Minibinder design against a DUF4919 domain-containing protein from Flavobacteriaceae

Target, DUF4919 domain-containing protein: MQAFIITIALSLFTAIGLNAQTQYEQEMTRALELWEDQKPEEAANLFERIAGAEAENWLPYYYASQIKIVESFPVTNRAQKEQMLTEAQNLLDKAKNRNADKIEIMILQAMLHTSRLTIDPSTYGMKLAPVISGIYSEASKLAPDNPRLFLSKTEWDMGTAAYYGEDPKKYCPTLEAGLELFAEEDHAPTVAPAWGEERMKKLIEQTCNNK

Starting minibinder, the first template: MRSFSEQAREFRELLRKPPDDEVVRFFFAALGYMQNQLRYDESRGGSSEDRREASEALEELLDEARERIERARRRRR

Computed backbone of the complex, before any changes:
Amino acid sequence: MQAFIITIALSLFTAIGLNAQTQYEQEMTRALELWEDQKPEEAANLFERIAGAEAENWLPYYYASQIKIVESFPVTNRAQKEQMLTEAQNLLDKAKNRNADKIEIMILQAMLHTSRLTIDPSTYGMKLAPVISGIYSEASKLAPDNPRLFLSKTEWDMGTAAYYGEDPKKYCPTLEAGLELFAEEDHAPTVAPAWGEERMKKLIEQTCNNK
Amino acid sequence: MRSFSEQAREFRELLRKPPDDEVVRFFFAALGYMQNQLRYDESRGGSSEDRREASEALEELLDEARERIERARRRRR
């Protein structure tokens, strides 16, 4: 009787959640699949359309911004890269103004500044690098166990250490600890940010298991 | 429509500045992050010609930067 009552209550909870999210979650899942299928422009366009229909939801703005940040890294044309990052910043600000997860916003802000720094280190380096480091320092105090934060901060620290000629393998215990944070995160099907585990595994493979 | 090879040439000119410049240090941090992103994209089968060219040029640039770092450390001893 108690197991049956628990099952009914769980079914009602999941059915209500599925009903409330069927259309929104389906469209968000479709956009994430477009991105996974290496169609980032189509994914970003769909996220921006979802954002128009779900005006109070931060996630479509967050993902559209993230795609533009990620896609900006290989861009070499300065005017194009500056415009992409300006667009990414506008989308990130829209997410921030909609009660977004503060830590997830801070991570993308640091990534955006990192990409902008690669445009012109002479113009941006002295301004943006302290800002990037400050973001990671503040976010680490607030959410030390956020696995995406741990990954992004570690990558920044490793790049900084490379200037001093430090062996990147010194970071392998830190990287393995970060992989454990991903393993402990709930991976239930959700549209909330859950990225980074495969990137962490690739970083470990390249840093710790290479020849 | 500049290729990353042209951008890498401009980056190499920047790396000729003194190695103890803070701008050079911050640039290395940002390039290292960029390399990780490009390697991850490639490992997923991301295959645009621009991304592949950028990845190869960045690896060459970082190899040259490591040699410069080593020379700079010898001078500081």

Both the structures and the outcomes described here were computed, not measured, so every statement about binding is a prediction.

Trial 1. R25A with N36E: a much worse binder, by prediction, and the template stayed as it was. Both residues sat on binder helix 2. R25 had packed on target Y163 and Y164 and hydrogen-bonded to Y164, while N36 had packed on target E155 and hydrogen-bonded to it. The edited binder could not be placed on the target with any confidence, so its new contacts could not be read. E36 would have put a negative charge beside the negative E155, which may have contributed, but the two edits were made together and their shares are unknown.

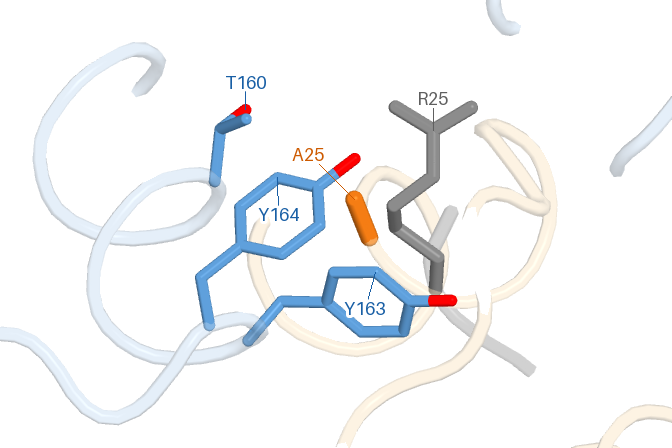
Close-up of R25A near target residues T160, Y163 and Y164, with the old side chain in gray, the new one in orange and the target's residues in blue. Here and below, any dashes link polar atoms that lie close in one sampled model; a bond that most other predictions lack is treated as absent in the text.

Trial 2. The binder bearing M34L was predicted to engage the target far less tightly than the template did, so the edit was dropped. M34, on helix 2, had packed on target F73 and T118, and L34 packed on the same two residues. The differences lay nearby: binder V23 lost its packing on target P121, and binder Q37 lost its packing on target V70. Leucine is nonpolar like methionine but branched and less flexible, so it may have filled the space less well. That is only an inference, and the contacts lost seem too few to account for so large a drop.

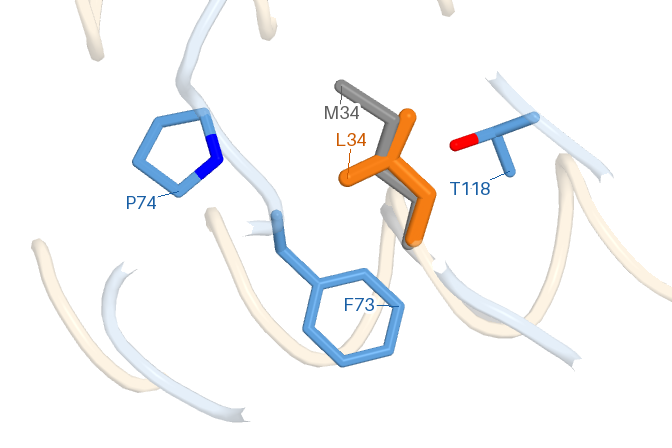
Close-up of M34L near target residues F73, P74 and T118.

Trial 3. R39L and R51W, made together, seemed to diminish predicted affinity severely, and neither was kept. R39, on helix 2, had packed on target Q206. R51, on helix 3, had formed a salt bridge with target E71 and packed on target P74. No reliable placement came out of the model, so nothing can be said about what L39 or W51 touched. Tryptophan carries no charge and could not have kept the salt bridge with E71, which may be part of the reason. This trial alone could not show which edit did more harm.

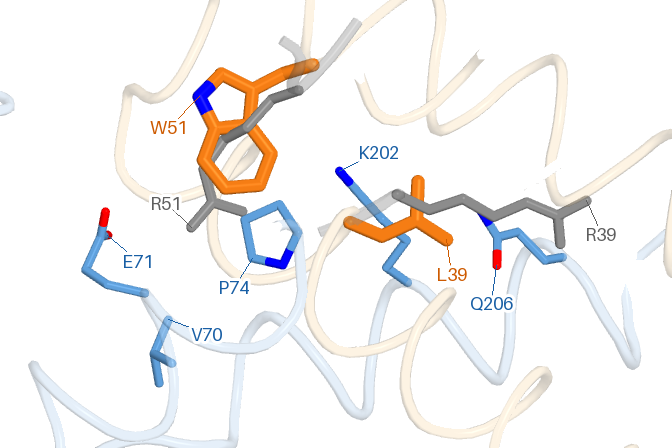
Close-up of R39L and R51W near target residues V70, E71, P74, K202 and Q206.

Trial 4. Predicted effect of R39S on target engagement: greatly reduced relative to the template, which was left unchanged. Here the helix 2 position was edited by itself. R39 had packed on target Q206, and with S39 the model again gave no dependable placement. Serine is much shorter than arginine and uncharged, so it probably could not reach Q206 in the same way. Still, a single contact is thin grounds for so large a predicted loss, and the contacts do not fully explain it.

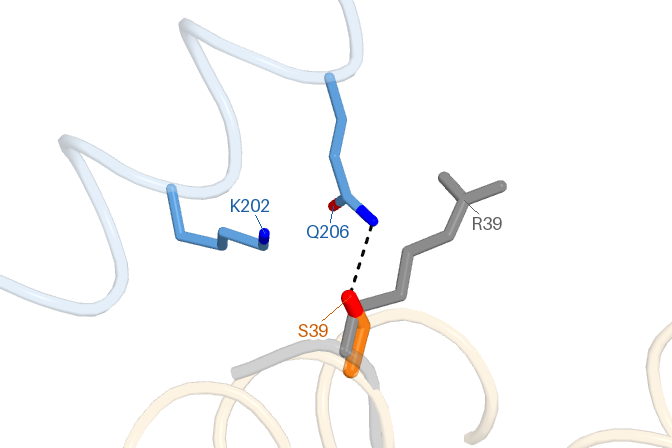
Close-up of R39S near target residues K202 and Q206.

Trial 5. Q7R seemed not to matter for predicted binding, and the template was not replaced. Q7, on helix 1, had only grazed target T76, T118 and I119. R7 did more on paper: it packed on T76, and its side chain hydrogen-bonded to the backbone of T118 and I119. These added contacts brought no predicted gain. One possible reason is that holding a long, flexible arginine in place cost about as much as the new hydrogen bonds returned.

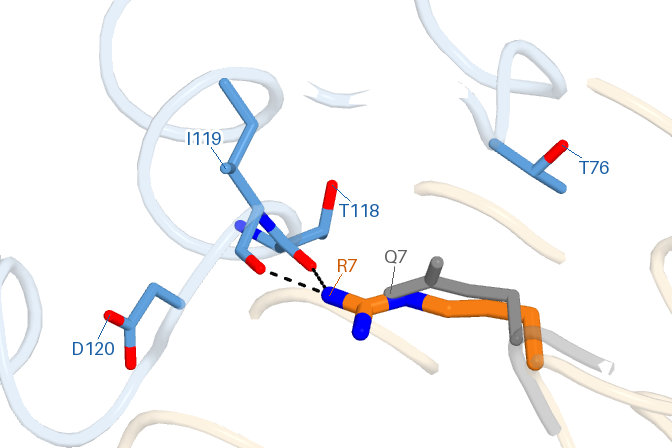
Close-up of Q7R near target residues T76, T118, I119 and D120.

Trial 6. E22P with Q37K: a far worse binder, by prediction, and the template carried on without them. Both positions were on helix 2. E22 had packed on target M126. Q37 had packed on target V70, F73 and R199 and had hydrogen-bonded to R199. The edited complex had no pose that could be trusted, so the fate of these contacts is unknown. K37 would have brought a positive charge up to the positive R199, a likely source of trouble, but the proline was introduced in the same trial and the blame cannot be divided.

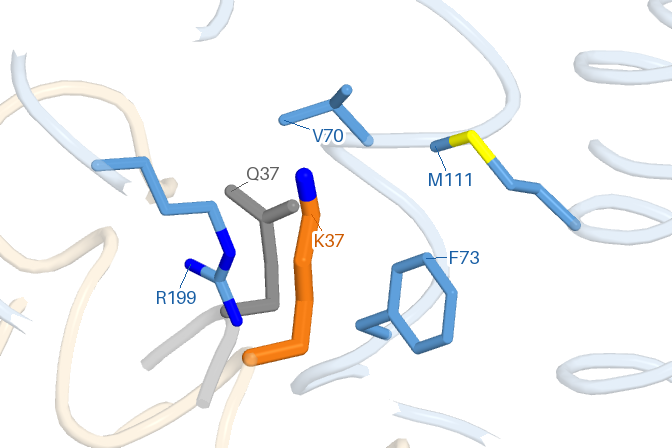
Close-up of Q37K near target residues V70, F73, M111 and R199.

Trial 7. The binder bearing Y33A was predicted to engage the target less tightly than the template did, and the edit was not carried forward. Y33, on helix 2, had been one of the busiest residues at the interface, packing on target F73, M111, T114, S152 and E155 and hydrogen-bonding to S152. A33 made only marginal contact with F73, T114 and R199. Elsewhere, binder D21 gained packing on target Y163, and binder F26 exchanged M126 for W156. Alanine has neither the ring nor the hydroxyl of tyrosine, and the small gains elsewhere apparently did not fill the gap.

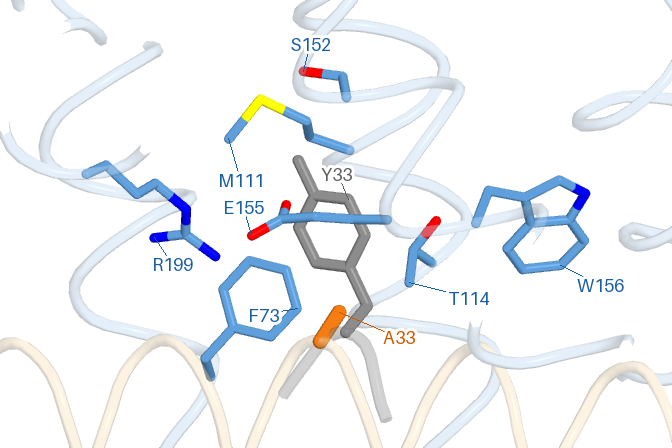
Close-up of Y33A near target residues F73, M111, T114, S152, E155, W156 and R199.

Trial 8. F11Y and G32F, made together, seemed to enhance predicted affinity, and the binder carrying both became the new template. F11, on helix 1, had merely brushed target T118. Y11 packed on T118, and its side chain hydrogen-bonded to the T118 backbone. G32, on helix 2, had made no lasting contact, whereas F32 packed on target E155, M158 and G159. Binder F26 also shifted, losing M126 and gaining W156 and T160. A large nonpolar ring where there had been no side chain plausibly helped, but the edits were never separated, so neither can be given the credit.

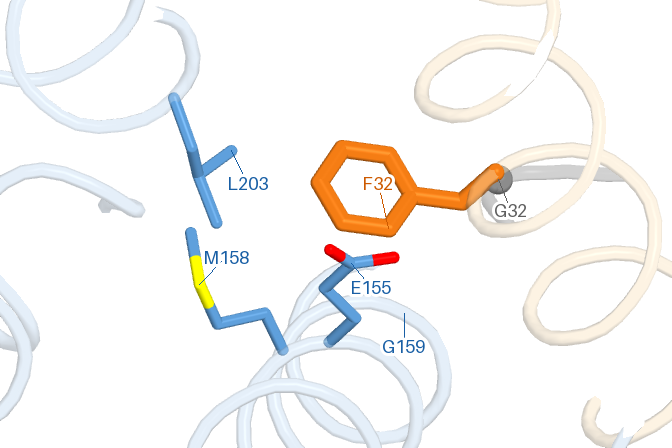
Close-up of G32F near target residues E155, M158, G159 and L203.

Trial 9. Predicted effect of F32L with N36D on target engagement: greatly reduced relative to the template, which therefore kept F32 and N36. Both residues were on helix 2. F32 had packed on target E155, M158 and G159, and N36 on target E155. The model offered no believable placement for the edited binder, so the new contacts are unknown. As with the glutamate of trial 1, D36 would have set a negative charge near the negative E155, and this may have counted against it. The part played by F32L cannot be told apart.

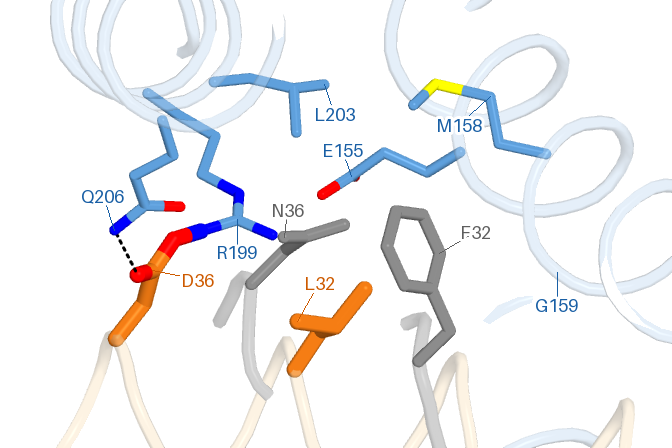
Close-up of F32L and N36D near target residues E155, M158, G159, R199, L203 and Q206.

Trial 10. R44K seemed not to matter for predicted binding, and the template kept its arginine. R44, on helix 2, had formed a salt bridge with target E36, and K44 formed the same one. The only loss was nearby, where binder S43 no longer packed on target K202. Lysine carries the same positive charge as arginine, which probably explains why the exchange was neutral.

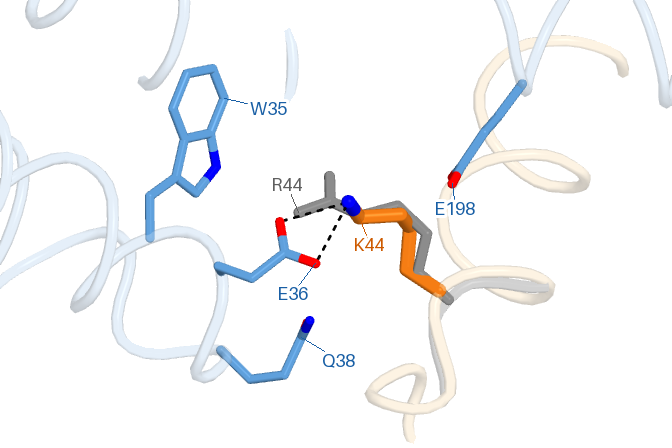
Close-up of R44K near target residues W35, E36, Q38 and E198.

Trial 11. F26M: no real change in predicted binding, so the template stood. F26, on helix 2, had packed on target A129, W156 and T160. M26 kept A129 and W156 but lost T160. Around it, binder N36 gained a hydrogen bond to target E155, while binder E22 lost its packing on target M126. Methionine is also a sizeable nonpolar side chain, which may be why it served about as well as phenylalanine here.

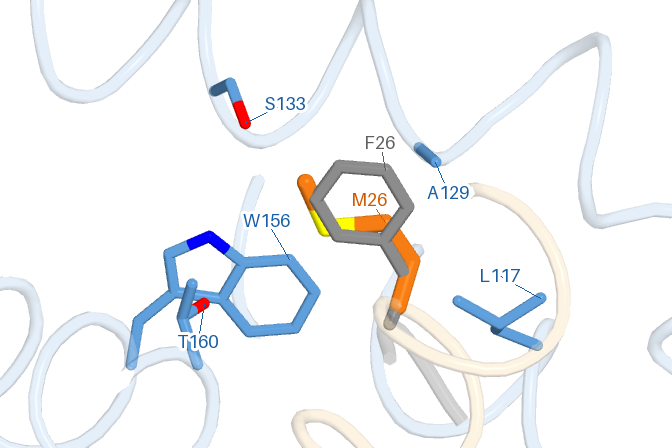
Close-up of F26M near target residues L117, A129, S133, W156 and T160.

Trial 12. The binder bearing F26W and F27Y was predicted to engage the target less tightly than the template did, and both edits were set aside. Both positions were on helix 2. W26 kept the packing on target A129 and W156 but lost T160, just as M26 had in the neutral trial before. Y27 still packed on target P121, as F27 had. Binder A29 lost its packing on target T160. Tryptophan's extra bulk may have been awkward at position 26, but the contacts do not settle the matter, and the tyrosine may equally have been at fault.

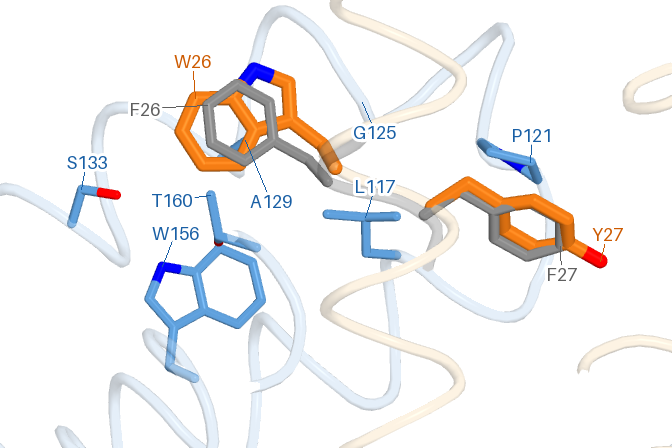
Close-up of F26W and F27Y near target residues L117, P121, G125, A129, S133, W156 and T160.

Trial 13. F4M seemed to diminish predicted affinity, and the template retained F4. This residue, on helix 1, had packed on target T76, and M4 did the same. Elsewhere, binder N36 gained a hydrogen bond to target E155, and binder F26 lost its packing on target T160. Methionine is nonpolar like phenylalanine but lacks its aromatic ring, which may matter at this spot. The listed contacts give little direct support for any explanation.

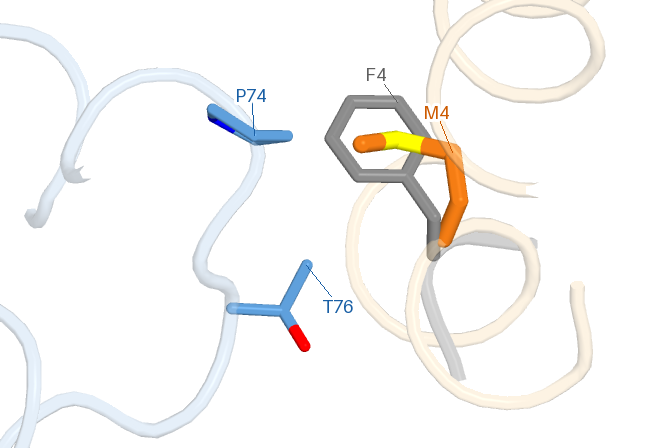
Close-up of F4M near target residues P74 and T76.

Trial 14. Predicted effect of R25L on target engagement: improved relative to the template, so the edited binder took its place. R25, on helix 2, had packed on target T160, Y163 and Y164 and hydrogen-bonded to Y164. L25 packed on all three but gave up the hydrogen bond. Binder F26 also lost T160, and binder F32 lost E155. Leucine is nonpolar yet still large enough to cover the two tyrosines, and this probably suited the patch better than a charged side chain did.

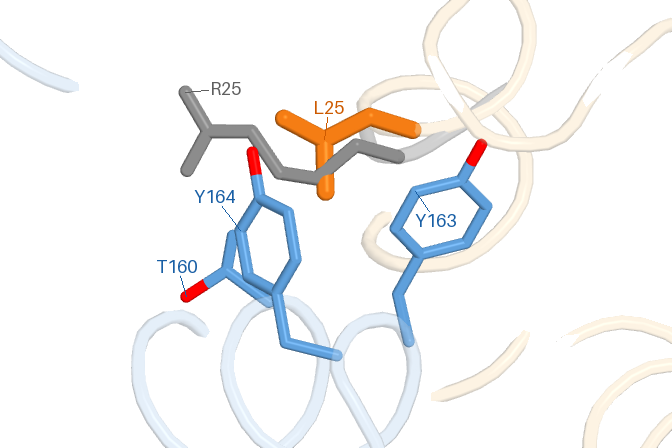
Close-up of R25L near target residues T160, Y163 and Y164.

Trial 15. E22N and D41E, made together, seemed to hurt predicted binding, and the template was left alone. Both positions were on helix 2. E22 had packed on target M126, and N22 still did. D41 had hardly met target V70, while the longer E41 packed on it. Binder N36 gained a hydrogen bond to target E155, but binder L31 lost its packing on target T118. On balance the contacts do not explain the decline, nor do they show which edit caused it.

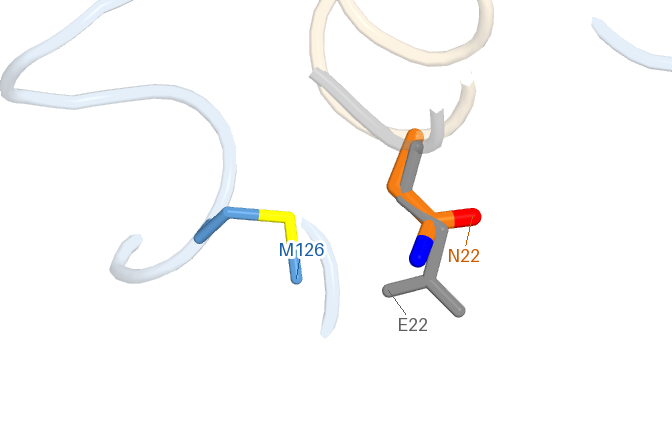
Close-up of E22N near target residue M126.

Trial 16. Q37L: a worse binder, by prediction, and Q37 stayed in the template. On helix 2, Q37 had packed on target V70, F73 and R199 and hydrogen-bonded to R199. L37 kept all of the packing but lost the hydrogen bond, and binder L31 lost its packing on target T118. Leucine has no polar group to offer R199, which is the likeliest reason for the drop.

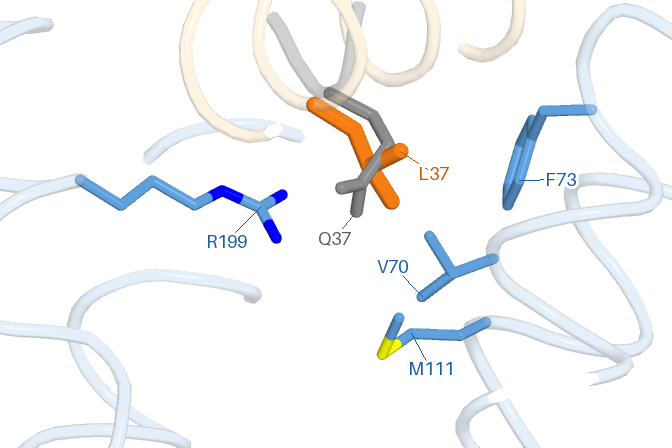
Close-up of Q37L near target residues V70, F73, M111 and R199.

Trial 17. The binder bearing F4Y was predicted to engage the target less tightly than the template did, and the edit was not adopted. F4, on helix 1, had packed on target T76. Y4 kept that contact, added packing on target P74, and hydrogen-bonded through its side chain to the P74 backbone. The side chain of binder R2 gained a hydrogen bond to the T76 backbone, and binder N36 gained one to target E155. More contacts thus came with a weaker prediction, which they do not explain. Perhaps the site favored a ring without a polar group: methionine lacked the ring, and tyrosine added a hydroxyl.

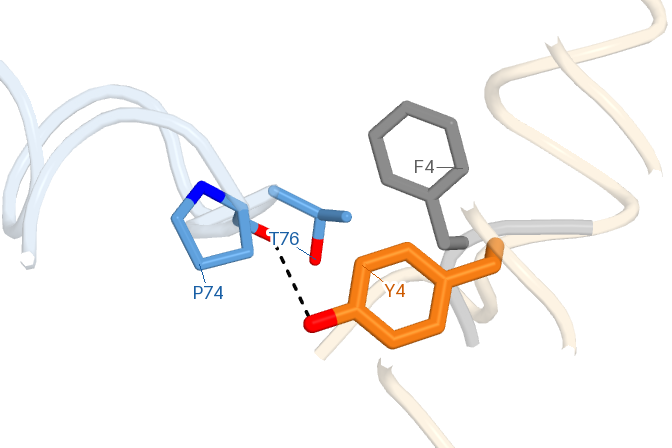
Close-up of F4Y near target residues P74 and T76.

The best design overall was the template set in trial 14, which carried F11Y, G32F and R25L. It was predicted to bind far better than the starting design, and its modelled interface was a confident one.

Final design: MRSFSEQAREYRELLRKPPDDEVVLFFFAALFYMQNQLRYDESRGGSSEDRREASEALEELLDEARERIERARRRRR

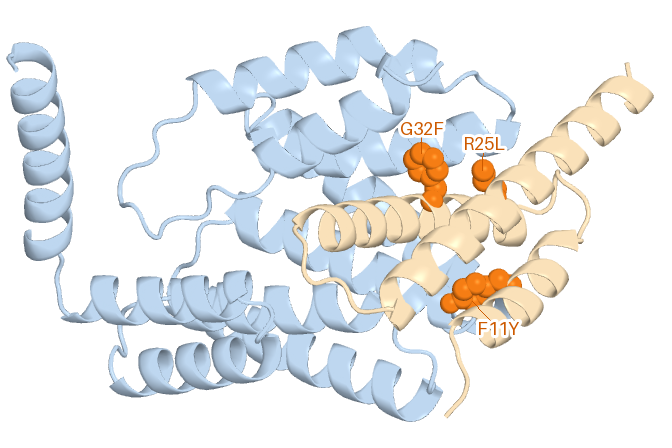
The whole final complex, with the target in pale blue, the binder in pale orange and the side chains that differ from the start as orange spheres.

What this target wants from a binder

The predictions favored a binder whose helix 2 supplied most of the interface, with helices 1 and 3 adding contacts at its edges. At position 33 they favored a tyrosine, which packed among target F73, M111, T114, S152 and E155 and hydrogen-bonded to S152; alanine lost nearly all of this. Position 37 favored glutamine, which could both pack and hydrogen-bond to target R199. Leucine there was predicted to be worse, and lysine fared badly alongside a proline.

Against target T160, Y163 and Y164, position 25 favored a sizeable nonpolar side chain, with leucine preferred to arginine. Alanine did poorly there, though only in company with N36E. Position 26 accepted phenylalanine or methionine; tryptophan is doubtful, having been tried only with F27Y. Position 34 favored methionine over leucine, and position 4 favored phenylalanine over methionine or tyrosine, for reasons the contacts leave unclear.

Phenylalanine at 32 and tyrosine at 11 arrived together in an improved design, so their separate worth is unknown. Position 39 favored arginine, since serine alone was predicted to be very costly. Position 44 needed only a positive charge, as arginine and lysine did equally well opposite target E36. R51, which paired with target E71, is probably best kept, though it was changed only alongside R39.

The predictions advise against acidic side chains at position 36, near target E155, with the caution that both were tested beside other edits. They also warn against judging an edit by its contacts alone: Q7R and F4Y both gained hydrogen bonds, and neither was predicted to bind better.